Designing a minibinder against ribonuclease VapC

The target is ribonuclease VapC from Methanomicrobia.

Target sequence: MKKYDIFLDASALVAYFNIEDEFHKVATEIIDTEQINLNLYTCDVTVLELQYVLWKKTDLPTAIDKTLGLVEAKDVTVLVSDIDDILSELEIFKLHPMPSFDALICSIMSRQGIELLVSFDREHFDAVNGIVRVESLKELKVKIGKK

Starting binder sequence: GDDDDDKKLERVKKKREELAEEFNDEDGGGDFNFYFDLYVRLLFLIIKLLAEAKDKSPEIQEKFYKEKEKLRALAKQVAVKMAAIQREEEEAEQ

Predicted structure:
Amino acid sequence: MKKYDIFLDASALVAYFNIEDEFHKVATEIIDTEQINLNLYTCDVTVLELQYVLWKKTDLPTAIDKTLGLVEAKDVTVLVSDIDDILSELEIFKLHPMPSFDALICSIMSRQGIELLVSFDREHFDAVNGIVRVESLKELKVKIGKK
Amino acid sequence: GDDDDDKKLERVKKKREELAEEFNDEDGGGDFNFYFDLYVRLLFLIIKLLAEAKDKSPEIQEKFYKEKEKLRALAKQVAVKMAAIQREEEEAEQ
């Protein structure tokens, strides 16, 4: 079965780890799917954002536990950002003004050759060339079948 | 090579020992931000160490994972202290 690289932003991870999130069921269906062989990615700054948002939506012990678990998970690759990612982010921001962390994610994805993104942020990523945002397993299946 | 990996591990070990010293020097006296800073620094050491280990031989990975477990243990101690201080500060503000 072909492996597909997919990036998880903070919205996807918050939904996955917070049972009260309105997208929890959908995030779980995508991230835990056995129907598609996925290589799961995120990055260092997304981990910090996840920790902050989980803290505010639940509590600090939960945010720490889930964040450490994510970082140590063998089936998730946490990419390390560098200065070249920041420089590339500035070019994306110039063409498509968006929150800096969102643009940084796009630059990291581009460096890694990852086109697929799980994100429930409908406002920013859809304008970026080279990024295919999905918010459901059905949508993911459609996008990988169009190759 | 192996010598470069041992040097990386020694640098991480030194940083962990320095952070442990900082943690113990503030024995019950630091505020939330002090422990939050220690925790974030430990978290990033874990992230970087695991990223470095990804493409290494199993023998080298085992050395990295042993150091990661020590970082995790310290991070958990800092996290417990940080959470306790948060509760105390919230109660004092009421």

Every structure and binding outcome described here is a computational prediction, not a measurement.

The first candidate carries Y39W+L49V+V80A. Binder Y39, in helix 2, hydrogen-bonds to target Q51 and lies against Q51, I64 and L68; the other two positions make no lasting contact. This candidate ranks better and becomes the parent sequence. W39 keeps the hydrogen bond and the I64 contact but leaves L68, while binder L43 gains target T67. The broader ring plausibly helps, although no substitution is tested alone.

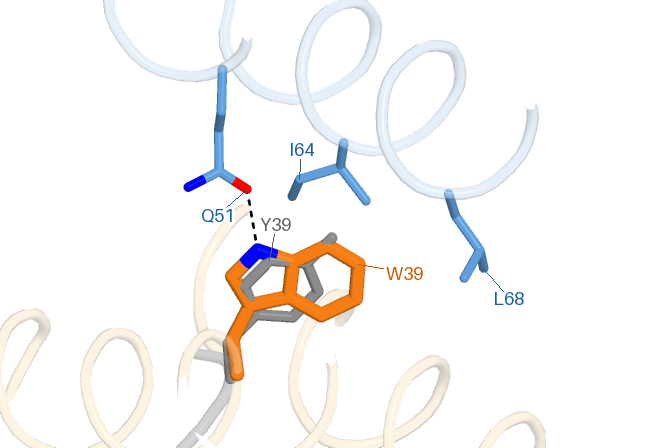
Y39W beside target Q51, I64 and L68, with the old side chain gray, the new one orange and target residues blue. Only one of the repeated predictions is pictured each time, with dashes for its possible hydrogen bonds; the description keeps to bonds found in a majority of the models.

In L50I+Q86D, the original helix 2 leucine touches target V71, and the helix 3 glutamine rests against target W55 and L60. The ranking hardly moves, so the parent sequence stays. Binder I50 adds target E72, while the shorter D86 loses W55, possibly an even trade.

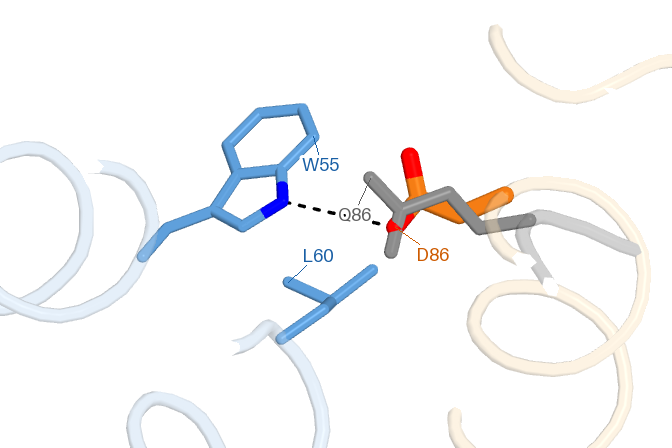
Q86D with target W55 and L60.

Next comes K54Q+A79G+A83I. Binder K54 contacts target T77, A79 meets target I64, and A83 grazes target L60 and P61. It ranks about the same and is set aside. Binder I83 covers L60, P61 and I64, but Q54 and G79 nearly lose their partners, which may cancel the added hydrophobic contact.

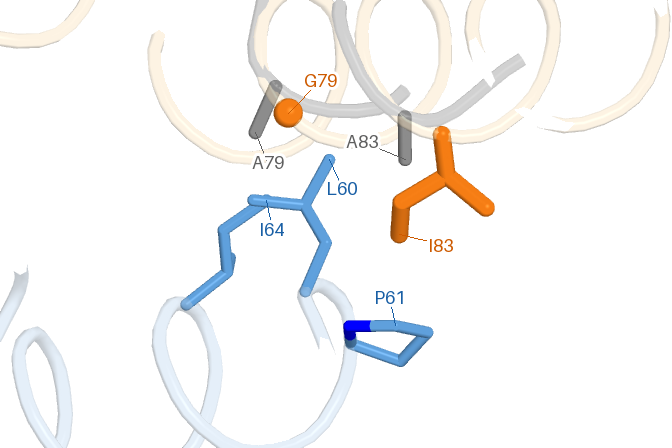
A83I and A79G with target L60, P61 and I64.

K68R+M82E alters helix 3, where K68 forms a salt bridge with target E72 and M82 sits against target L60 and I64. This candidate ranks far worse. No reliable binding arrangement emerges, so its contacts are unknown. Arginine preserves the positive charge, making a glutamate beside two hydrophobic side chains the likelier problem.

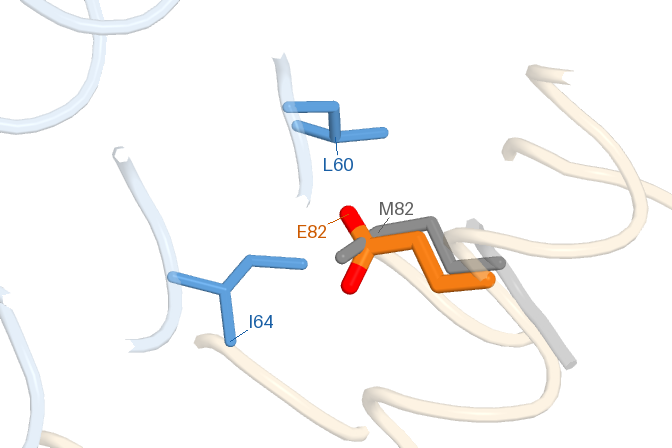
M82E with target L60 and I64.

W39L+I47F+K68H replaces three contacting residues: W39 at target Q51 and I64, I47 at target D44, V71 and V78, and K68 at target E72. The result ranks far worse, and the binder cannot be placed with confidence. Leucine cannot supply the hydrogen bond, phenylalanine may crowd its site, and mostly neutral histidine makes a poor salt-bridge partner; any could contribute.

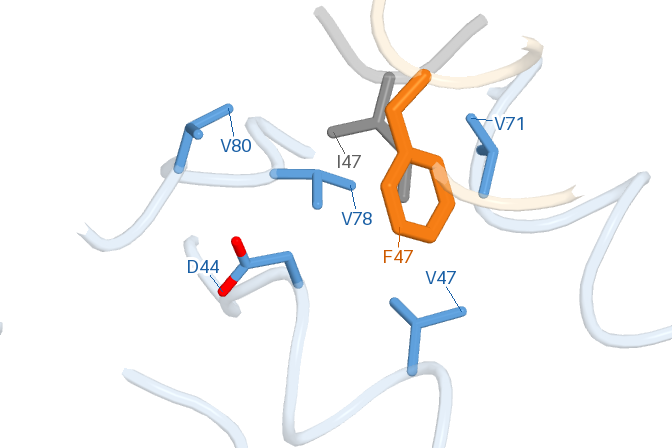
I47F with target D44, V47, V71, V78 and V80.

F44L+K54R changes helix 2, where F44 touches target D44 and L48, and K54 touches target T77. It ranks better, and both substitutions join the parent sequence. Binder L44 keeps only L48, while R54 retains T77 and hydrogen-bonds to the backbone of target V78. Arginine's long reach and multiple donors may suit this strand, though leucine could also fit better than the ring.

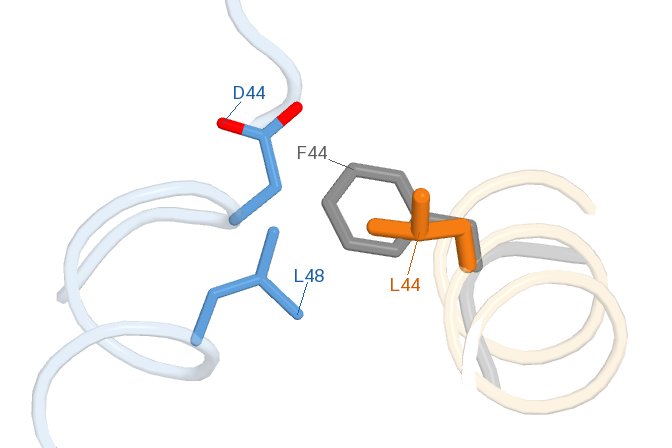
F44L with target D44 and L48.

In L38I+I46M+Q86E, binder L38 has no stable partner, I46 brushes target L68 and V71, and Q86 lies against target W55 and L60. The ranking is essentially unchanged, and the parent sequence stands. Binder M46 settles against target L68, V71 and E72, and E86 accepts a hydrogen bond from W55, but binder M82 loses target I64. New contacts need not improve predicted binding.

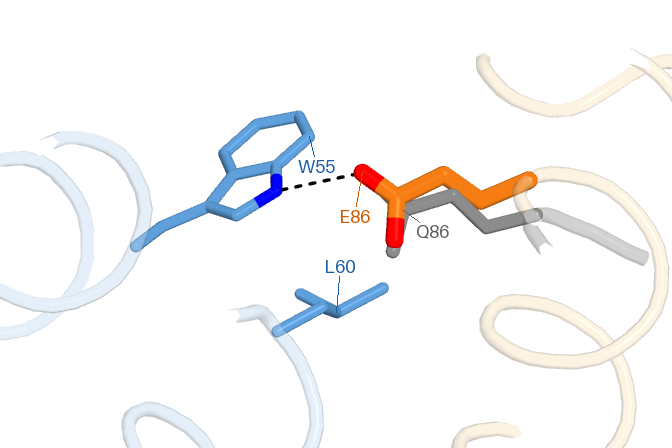
Q86E with target W55 and L60.

I46M+A79G+Q86E repeats two of those substitutions and removes the alanine methyl that touches target I64. This candidate ties with the parent sequence and is not kept. Binder M46 and E86 behave as before, and G79 scarcely reaches I64. Binder F36, W39 and L43 gain target Q51, T67 and V47, respectively, without evident benefit.

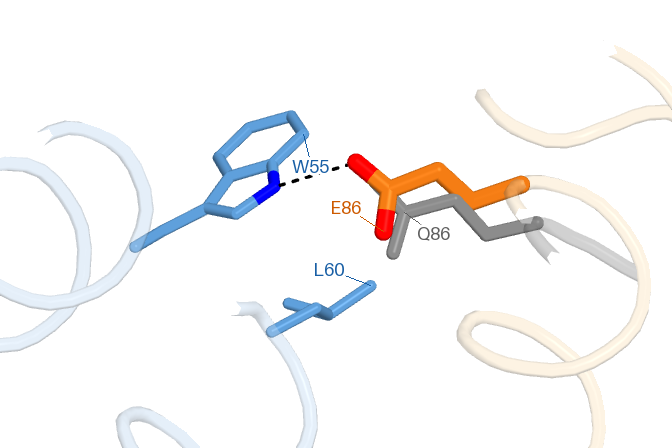
Q86E beside target W55 and L60.

A79G+Q86E changes only the residues facing target I64 and the target W55 and L60 pair. Again the ranking holds level, and the parent sequence remains. Binder E86 still hydrogen-bonds to W55, while L50 loses target V71. Comparison with the previous candidate suggests that I46M adds little.

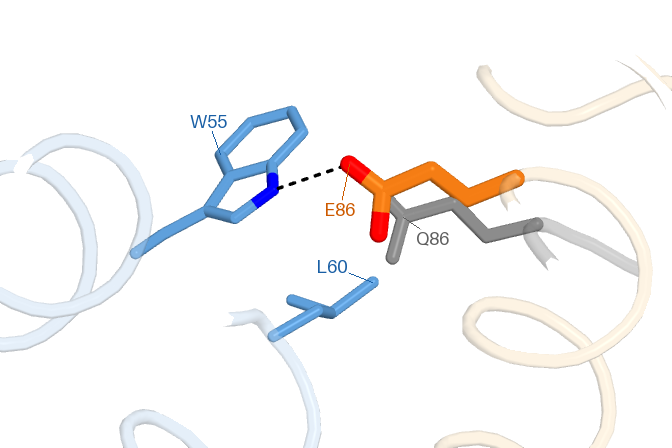
Q86E near target W55 and L60.

Now take L43H+R54D+A83E. Binder L43 contacts target T67 and V71, R54 engages target T77 and V78, and A83 skims target L60. The candidate ranks far worse, with no dependable model of the complex. Aspartate cannot donate arginine's hydrogen bond, and histidine and glutamate bring polar groups toward hydrophobic surface, so several causes are plausible.

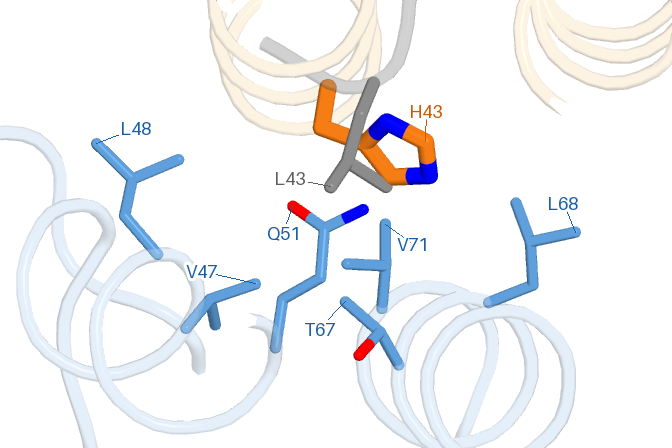
L43H with target V47, L48, Q51, T67, L68 and V71.

In F34Y+W39F+A79G, binder F34 lacks a steady contact, W39 hydrogen-bonds to target Q51, and both W39 and A79 touch target I64. This combination ranks worse. Binder F39 meets target Q51, I64 and L68 but makes no hydrogen bond, and L50 loses target V71. Since A79G is tolerated elsewhere, losing tryptophan is the likeliest cause.

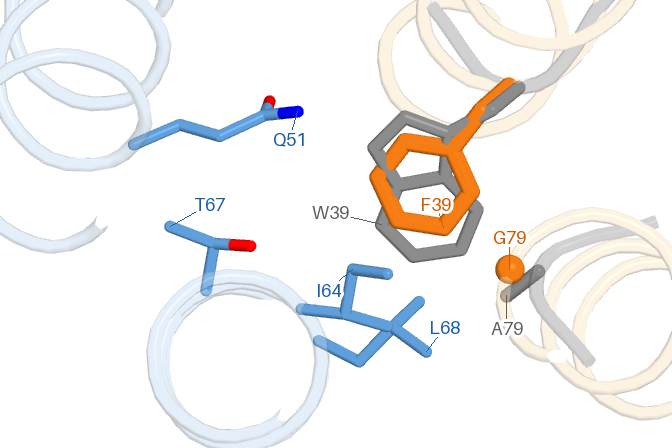
W39F and A79G with target Q51, I64, T67 and L68.

G30R+W39F+Q86Y replaces the same tryptophan, a loop glycine with no regular contact, and the glutamine against target W55 and L60. It ranks far worse than the parent sequence. Binder Y86 keeps both partners, but F39 again lacks the hydrogen bond, L43 loses target T67, and M82 loses target L60. The steeper drop suggests a cost beyond W39F alone.

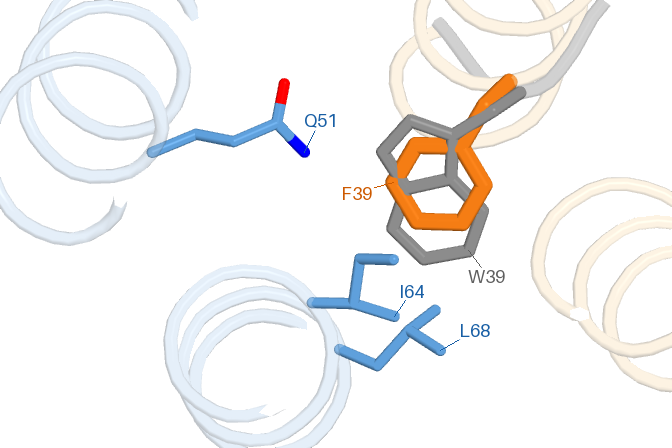
W39F with target Q51, I64 and L68.

F36Y+L43Y acts on helix 2, where F36 lightly touches target Q51 and W55, and L43 sits against target T67 and V71. The pair ranks far worse. Yet binder Y43 adds target V47, L48 and L68 and hydrogen-bonds to the T67 backbone, while M82 loses target I64. These contacts do not readily explain the drop; perhaps the bulky ring disturbs neighboring packing.

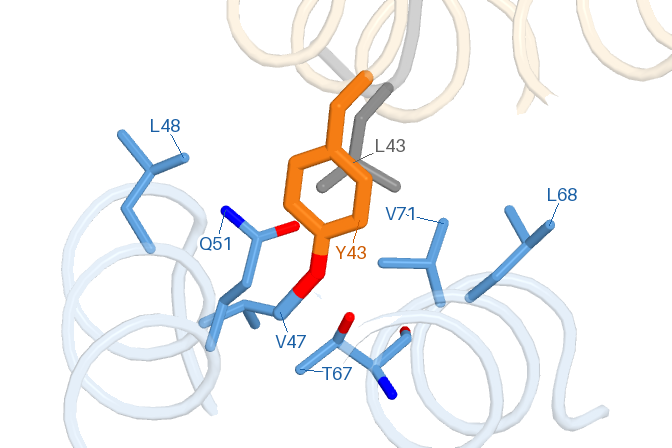
L43Y with target V47, L48, Q51, T67, L68 and V71.

K76D+A79G shortens two helix 3 residues that touch target L68 and I64, respectively. With the ranking about equal, the parent sequence is retained. Both contacts fade, and binder W39 loses its hydrogen bond to target Q51, although new packing by binder W39, L43 and R72 may compensate. That bond alone therefore seems insufficient to explain the preference for tryptophan.

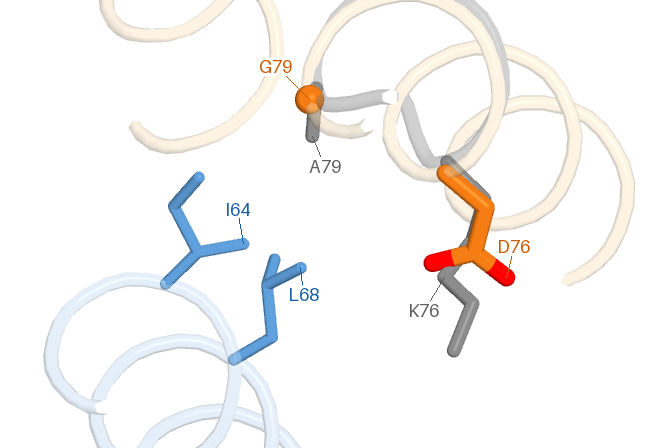
A79G and K76D with target I64 and L68.

D4E+V12I+R87K involves residues in helices 1 and 3 that have no persistent target contact. It ranks alongside the parent sequence and is not adopted. The new residues also lack contacts and preserve the original chemistry, which probably explains the tie.

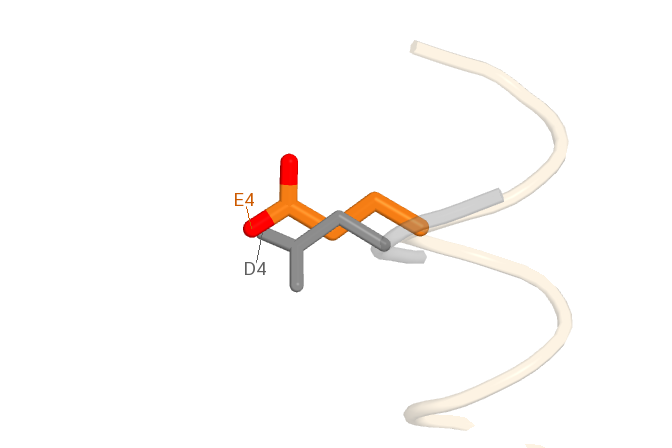
D4E, with no target residue close enough to draw.

In K48M+A51I+A79M, binder K48 rests on target V80, A51 grazes target V78 and V80, and A79 touches target I64. This candidate ranks far worse, and its placement on the target is uncertain. Enlarging two alanines may hold the surfaces apart, although losing the lysine could also matter.

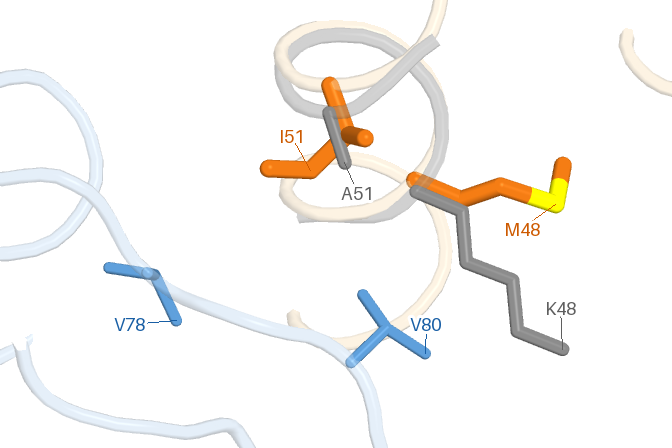
K48M and A51I with target V78 and V80.

The best design overall carries Y39W+F44L+L49V+K54R+V80A. It ranks far better than the start, and its interface is confidently predicted.

Final binder sequence: GDDDDDKKLERVKKKREELAEEFNDEDGGGDFNFYFDLWVRLLLLIIKVLAEARDKSPEIQEKFYKEKEKLRALAKQVAAKMAAIQREEEEAEQ

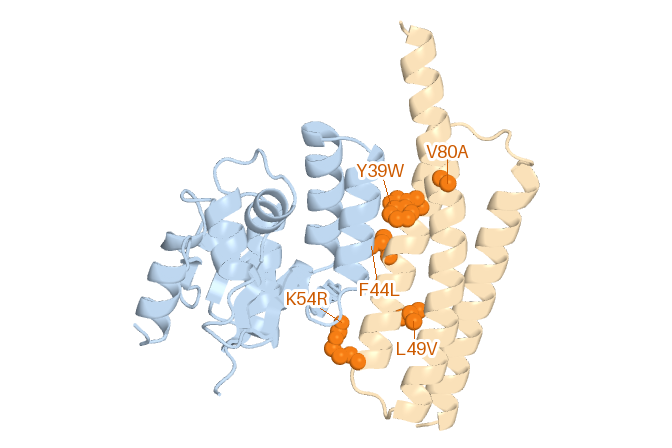
The final complex, with the target pale blue, the binder pale orange and side chains that differ from the start as orange spheres.

Against this target, the predictions favor a largely hydrophobic face on binder helix 2. It presents F32 to target W55 and L60, and tryptophan at 39 to target Q51 and I64. The medium-sized aliphatic residues L43, L44, I47 and L50 cover the surface around target V47, L48, T67 and V71, while arginine at 54 donates a hydrogen bond to the target V78 backbone. On helix 3, the favored design keeps hydrophobic M82 against target L60 and I64, and positive K68 and R72 beside target E72.

Binder position 79 tolerates alanine or glycine, and 86 glutamine or an acidic residue. With the caution that the substitutions come in groups, the predictions disfavor replacing binder W39 with leucine or phenylalanine, placing rings at 43 or 47, putting negative charge at 54 or 82, and enlarging the alanines at 51 and 79.